# Side-chain swaps in a minibinder against an ABM domain-containing protein

The starting design is a 73-residue minibinder that lays two helices against a mostly helical patch of an ABM domain-containing protein from a Chloroflexota bacterium. All structures and binding outcomes described here come from prediction and scoring, and none from experiment.

Target sequence: MIVRALRLRVARPRVATFNALMRRQLALMREQPGLIYVRLARRILGDGGEEAILFEEWADADSLYAWVGPRLTEPRLVAGARELTEEIAVAHYEMLPEEGERDDAVDDQLPADVATPEFEGRAPGG

Starting design: SKEEEVKEIVEDVEAAFNASEPNADAEDIELMEDLINIVADLLEKYGGEDPDLRKFIEDKLKEMKRKLKEVKQ

Modelled complex:
Amino acid sequence: MIVRALRLRVARPRVATFNALMRRQLALMREQPGLIYVRLARRILGDGGEEAILFEEWADADSLYAWVGPRLTEPRLVAGARELTEEIAVAHYEMLPEEGERDDAVDDQLPADVATPEFEGRAPGG
Amino acid sequence: SKEEEVKEIVEDVEAAFNASEPNADAEDIELMEDLINIVADLLEKYGGEDPDLRKFIEDKLKEMKRKLKEVKQ
Repeated sequence: MIVRALRLRVARPRVATFNALMRRQLALMREQPGLIYVRLARRILGDGGEEAILFEEWADADSLYAWVGPRLTEPRLVAGARELTEEIAVAHYEMLPEEGERDDAVDDQLPADVATPEFEGRAPGG
Repeated sequence: SKEEEVKEIVEDVEAAFNASEPNADAEDIELMEDLINIVADLLEKYGGEDPDLRKFIEDKLKEMKRKLKEVKQ
């Protein structure tokens, strides 16, 4: 299983619009084959802006590639959402076994160069 | 200025609204309604202070409502 996290930063004036777009984002993602879990979390920053984490759990690499396309470091967001962000970072994690799980030989790892976070600059106009 | 800031917010909402309009499904329509409500709230909050700003927001809101009505038909 693969965890994909988008960390997004949104300035205060754009928070309401961004949150509306993210409701649509979650609705679209719930329809994706191989997505096990998706959730949006946030914290409110001192200036009233927000940092959000879009947490995604994918069954396997094939399902994740089908969602994102060949370049996993690209954010996949509903139209308009990307432009409202100041920063986007994409990171991937292997799900580690919990206590009591057997050490199975199944390996569904991503290429090492995809595991590095990639920051995207500010949205236009902002 | 506050007027410029509010206009930028309205323009951001309009851009997201227009991006959702082509081939809108039921979820897109819900988003478009939410975006209209954001603009309506801005009109209520800021529209009483500046007649030019009020007219700007009212014109955008009217256009968005017209487009949504067409999409729903």

Along the binder's first helix, Ile9 rests on target Pro13, Asp12 pairs with target Arg14, Val13 meets target Thr17, and Ala16 sits against target Leu21. On its second helix, Leu31 covers target Ala20, Leu21 and Arg24, Glu27 lies along target Arg24 and Ala27, and Ile38 touches the target's own Ala16. Salt bridges also join the binder's loop residue Asp25 and nearby Asp28 to target Arg24, and its Asp34 to target Arg23.

## D12N

Predicted affinity is lower with D12N, and the starting design remains the running best. Binder Asp12 forms a salt bridge with target Arg14 and leans on target Leu84. Asparagine is about the same size but neutral, so the missing charge is the likely cause, although the candidate has no reliable pose to confirm this.

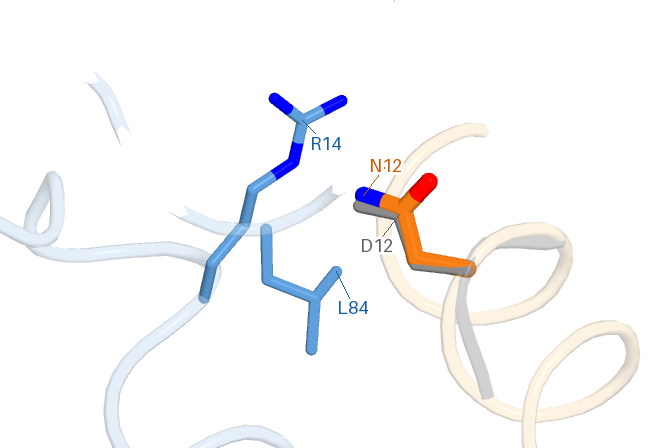
D12N laid onto the earlier design's pose, with the old side chain in gray, the new one in orange, and target Arg14 and Leu84 in blue. These views use one predicted model apiece and draw its polar contacts as dashes; only those that persist from model to model count as bonds in the text.

## L31V

The L31V candidate is inferior by the score. From the second helix, binder Leu31 reaches target Ala20, Leu21 and Arg24. Valine is shorter and, being β-branched, less suited to a helix. It may fail to cover this patch, but the complex is too uncertain to show its contacts.

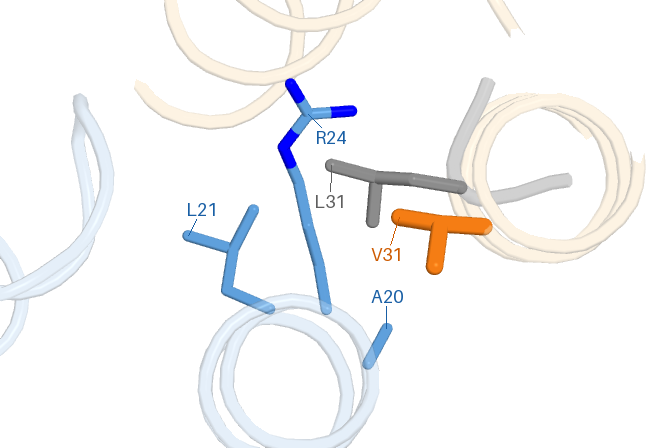
L31V with target Ala20, Leu21 and Arg24.

## L35E

L35E greatly reduces predicted binding. Binder Leu35, one turn beyond Leu31, only grazes target Thr17 and Ala20, and the glutamate candidate cannot be placed with confidence. Such light contact hardly explains the loss. A charge may be costly beside the nonpolar center of the interface, or the leucine may support the binder's own fold.

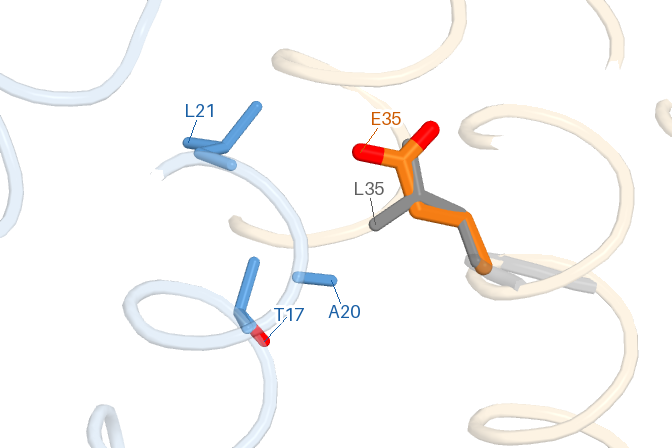
L35E laid onto the earlier design's pose, near target Thr17, Ala20 and Leu21.

## L31M

With L31M, predicted affinity is much lower. No dependable pose shows what becomes of the leucine's contacts with target Ala20, Leu21 and Arg24. Methionine is also hydrophobic, but it is unbranched and more flexible, which suggests that this site depends on shape as well as on nonpolar character.

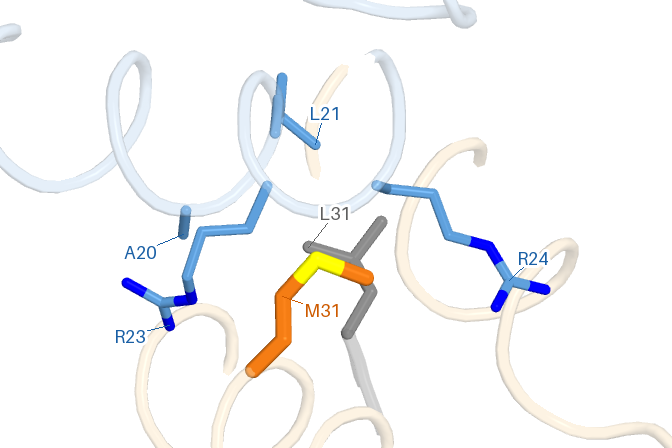
L31M with target Ala20, Leu21, Arg23 and Arg24.

## V13A

V13A is far superior by the score and becomes the running best. Binder Val13 presses on target Thr17, whereas alanine only brushes it. Two turns earlier in the same helix, binder Glu5 gains a salt bridge with target Arg12 and a contact with target Pro13. Removing bulk plausibly lets the first helix settle against the target, so that giving up a local contact allows others to form.

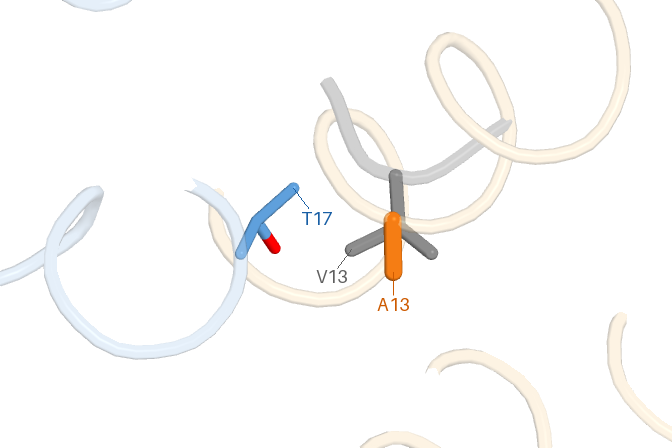
V13A opposite target Thr17.

## I9S

Added to V13A, I9S improves predicted binding and is carried forward. Binder Ile9 makes a nonpolar contact with target Pro13, while serine hydrogen-bonds to that residue's backbone. The backbone of binder Ala13 also gains a hydrogen bond to target Thr17, though binder Asp12 loses its packing against target Arg14. A small hydroxyl side chain appears to suit a place where the target's main chain is within reach.

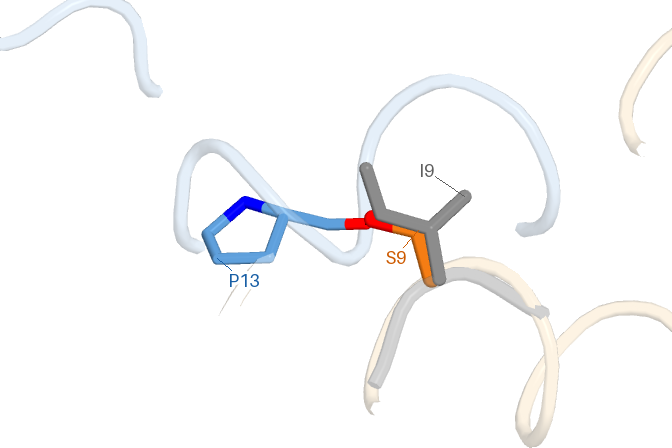
I9S beside target Pro13.

## S20H

Predicted affinity is higher with S20H, making V13A/I9S/S20H the running best. Binder Ser20, late in the first helix, has no consistent partner. Histidine reaches a target loop, lying against Val78 and Ala79 and hydrogen-bonding to the Ala79 backbone. This added foothold seems to outweigh the loss of the bond between binder Ala13 and target Thr17.

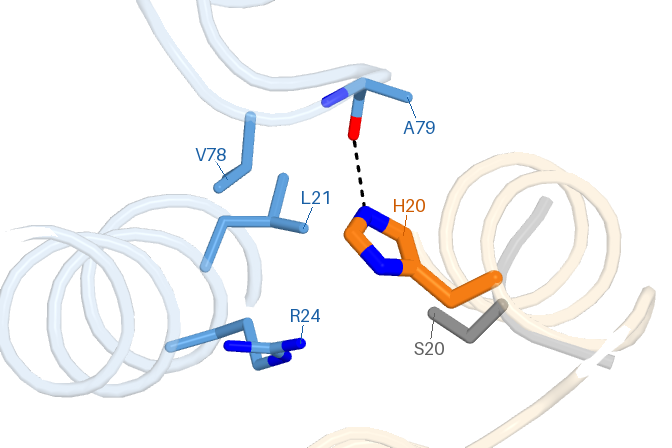
S20H with target Leu21, Arg24, Val78 and Ala79.

## D12G

The D12G candidate is far inferior by the score. In the running best, binder Asp12 touches target Arg14, Thr17 and Leu84 and forms a salt bridge with the arginine. Glycine has no side chain for these contacts and may also loosen the helix. The resulting pose is uncertain, but together with D12N the outcome points to a need for the carboxylate.

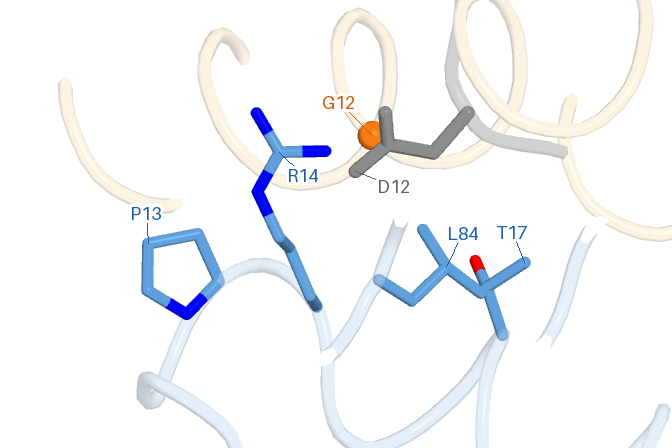
D12G with target Pro13, Arg14, Thr17 and Leu84.

## L35F

Predicted binding is sharply reduced by L35F. Binder Leu35 now rests on target Thr17, and phenylalanine extends that contact to target Ala20 and Leu21. Binder His20, however, loses its packing on target Val78. Binder Glu27 leaves target Ala27 and gains a salt bridge to target Arg24, but also approaches the like-charged target Glu31. The ring may act as a wedge, adding contact locally while disturbing the fit elsewhere.

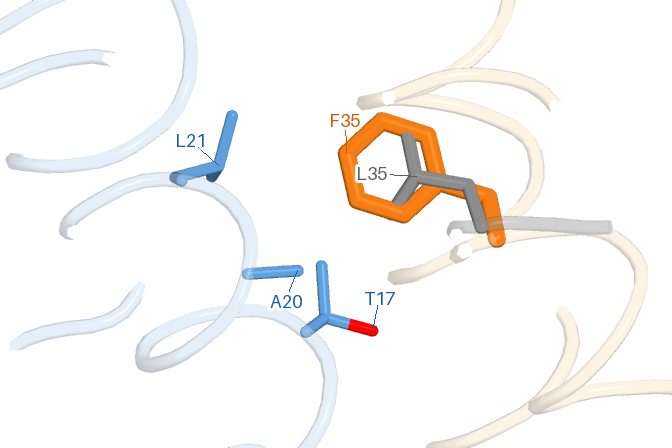
L35F with target Thr17, Ala20 and Leu21.

## A16K

A16K gives a much lower predicted affinity. The methyl group of binder Ala16 sits directly against target Leu21. A long, charged lysine probably finds too little room at this nonpolar contact, though there is no trustworthy pose in which to check.

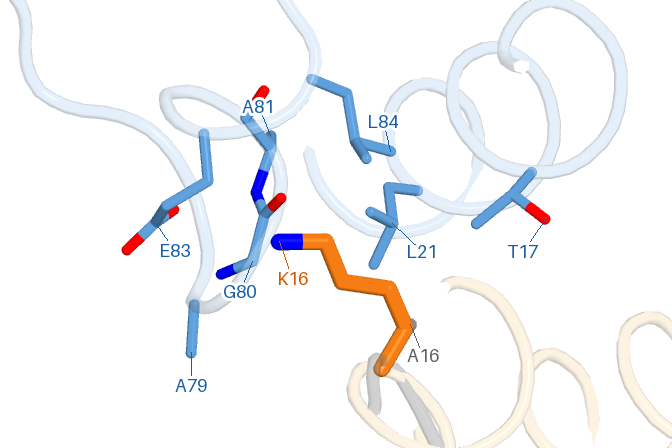
A16K laid onto the earlier design's pose, among target residues including Thr17, Leu21, Ala79, Gly80 and Leu84.

## E8H

Predicted binding is essentially unchanged by E8H, and the swap is not kept. In the running best, Glu8 on the binder's first helix forms a salt bridge with target Arg14, whereas histidine makes no lasting contact. The bridge seems dispensable, perhaps because binder Asp12 already pairs with the same arginine.

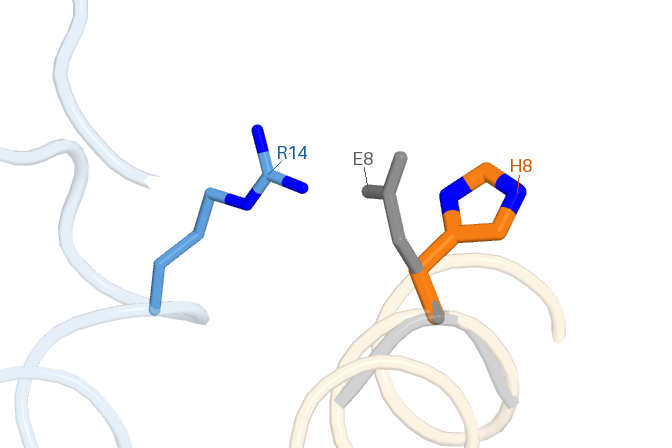
E8H near target Arg14.

## H20M

H20M lowers predicted affinity. Methionine keeps none of the histidine's contacts with target Val78 and Ala79, and its side chain cannot donate a hydrogen bond to the loop backbone. Binder Glu27 also loses its packing on target Arg24 and Ala27, and binder Leu31 parts from target Leu21. The loop appears to favor the polar ring over a flexible nonpolar chain.

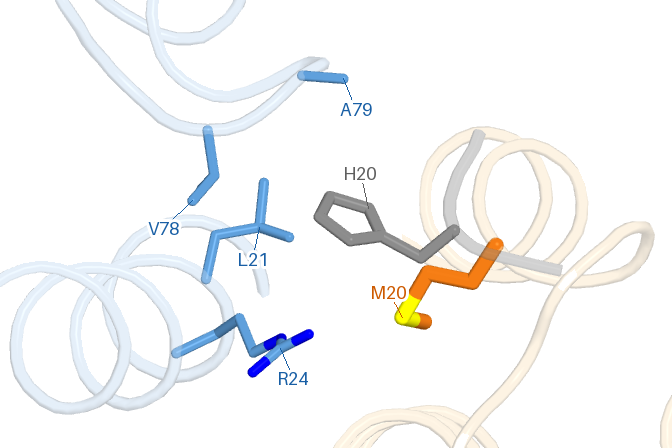
H20M with target Leu21, Arg24, Val78 and Ala79.

## L35M

By the score, L35M is inferior to the running best. Methionine touches target Thr17 as leucine does, but neighboring binder Leu31 loses its contact with target Arg24. Since glutamate and phenylalanine also fall short here, leucine's shape may help to seat the second helix.

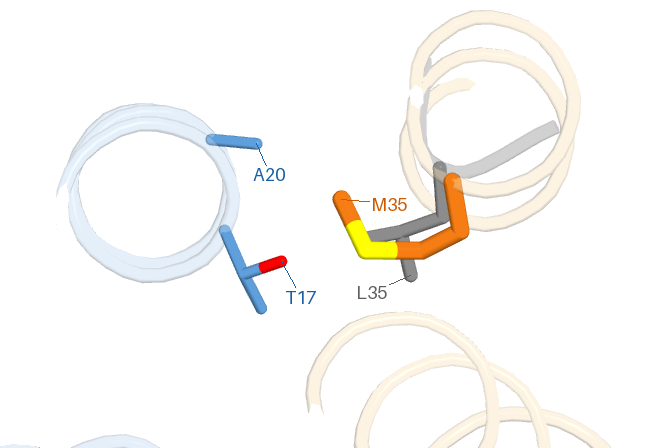
L35M with target Thr17 and Ala20.

## A16Q

With A16Q, predicted binding is greatly reduced. Binder Ala16 meets only target Leu21, while glutamine also reaches target Thr17 and Gly80. Meanwhile, binder His20 loses its contact with target Val78 and its hydrogen bond to target Ala79, and binder Asp25 loses its bridge to target Arg24. As with lysine, the likely problem is a long side chain holding the surfaces apart.

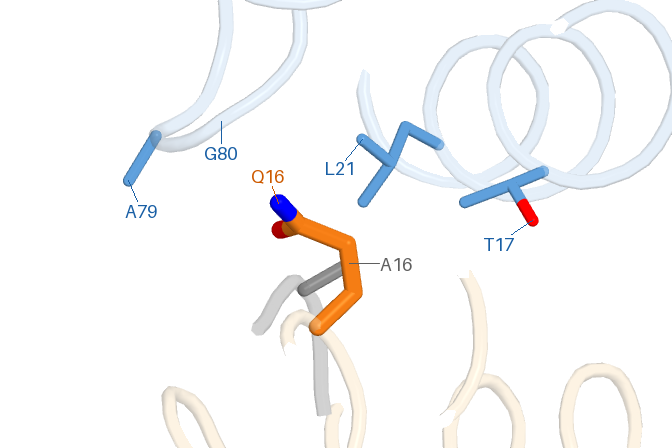
A16Q with target Thr17, Leu21, Ala79 and Gly80.

## E27G

The E27G candidate is about level by the score, so the running best stands. Binder Glu27, early in the second helix, lies against target Arg24 and Ala27, and glycine retains only a faint contact with the arginine. The glutamate's packing apparently contributes little on balance.

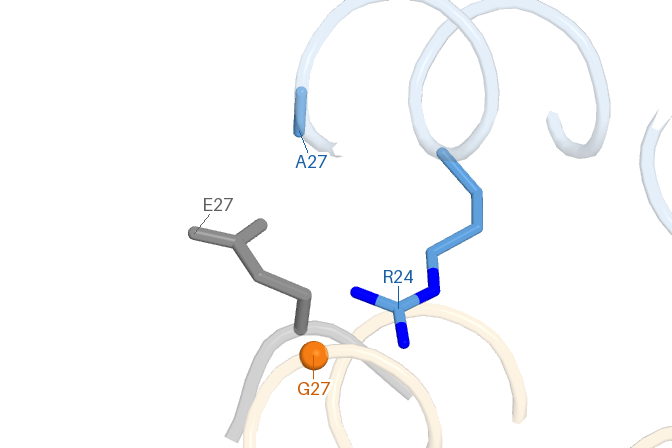
E27G with target Arg24 and Ala27.

## L31F

Predicted affinity is lower for L31F. Phenylalanine covers the same target residues as leucine: Ala20, Leu21 and Arg24. Around it, binder His20 loses target Val78, and binder Glu27 gives up its packing on target Arg24 and Ala27 and nears target Glu31. The ring may shift the interface, consistent with a site that fits leucine more closely than valine, methionine or phenylalanine.

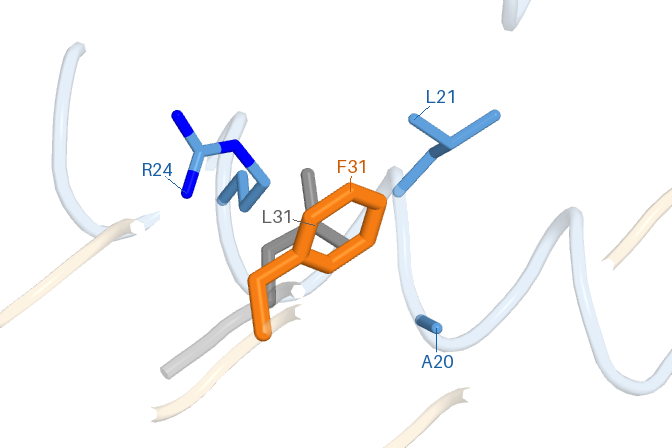
L31F with target Ala20, Leu21 and Arg24.

## K2M

K2M leaves predicted binding about the same and is not adopted. Binder Lys2, at the start of the first helix, lies near the like-charged target Arg12, and methionine has no stable target contact. Binder Glu8 gains a contact with target Pro13, and binder Ala13 regains its backbone bond to target Thr17, without evident benefit. Any repulsion at this end is probably weak.

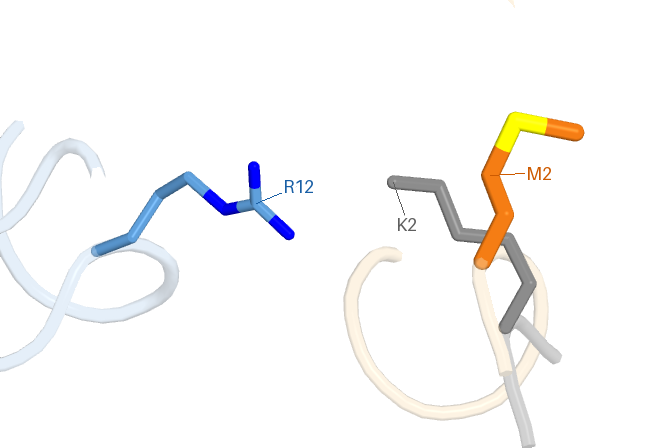
K2M near target Arg12.

## I38L

The I38L swap reduces predicted binding. Either isomer on the binder's second helix touches target Ala16, but with leucine, binder Leu35 loses target Thr17 and binder Glu27 approaches target Glu31. The gains seen with K2M at binder Glu8 and Ala13 recur without compensating. Isoleucine's branching may help to set how this helix lies.

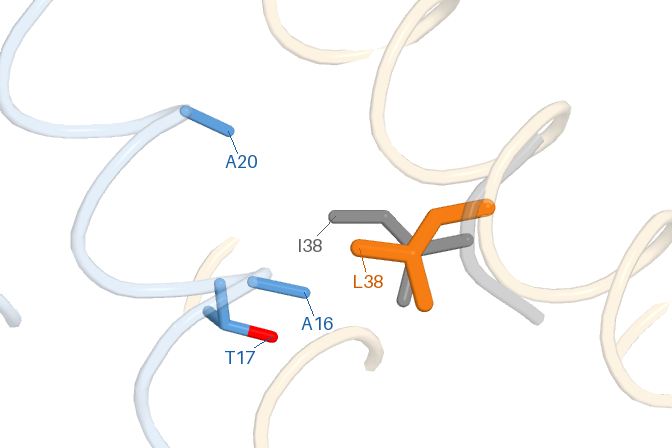
I38L with target Ala16, Thr17 and Ala20.

## K2D

Predicted affinity is virtually unchanged with K2D, and binder Lys2 stays. Aspartate removes the like-charge pairing with target Arg12 but forms no steady contact in its place, while the bond from binder Ala13 to target Thr17 returns. As neither removing nor reversing the charge matters, the position appears peripheral.

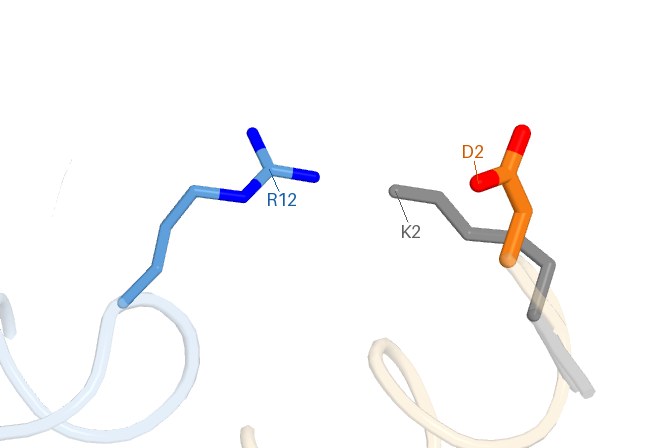
K2D near target Arg12.

## The final design: I9S/V13A/S20H

The best design overall carries I9S/V13A/S20H, all on the first helix. It is far superior to the starting design by the score, and its interface is predicted with confidence.

Final design: SKEEEVKESVEDAEAAFNAHEPNADAEDIELMEDLINIVADLLEKYGGEDPDLRKFIEDKLKEMKRKLKEVKQ

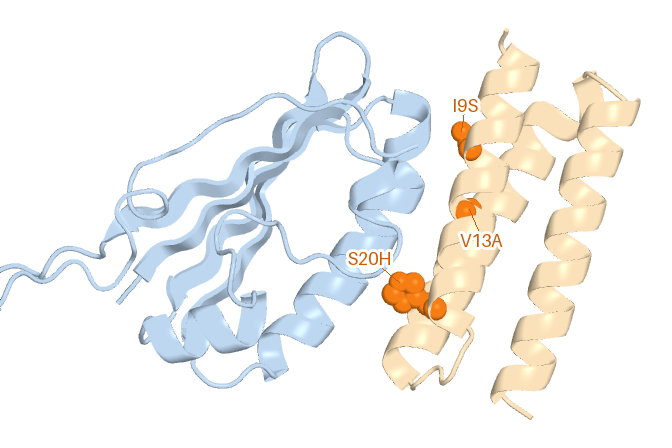
The whole final complex, with the target in pale blue, the binder in pale orange, and the side chains changed by I9S/V13A/S20H as orange spheres.

The predictions favor small side chains where the binder's first helix crosses target Thr17 and Leu21: alanine at 13, the source of the largest gain, and alanine at 16. Around these they favor specific polar partners, namely binder Ser9 for the backbone of target Pro13, binder Asp12 for target Arg14, and binder His20 for the target loop at Val78 and Ala79.

On the second helix, they favor branched aliphatic residues of particular shape, with leucine at 31 and 35 and isoleucine at 38. Binder Asp25, Asp28 and Asp34 complement target Arg24 and Arg23, although no swap tests their contribution. Binder positions 2, 8 and 27 tolerate the swaps tried. The changes to avoid, by these predictions, are losing the acid at 12, placing long side chains at 16, putting a charge at 35, and replacing either leucine with phenylalanine or methionine. A larger residue that touches more of this target can still lower predicted affinity, probably by displacing its neighbors.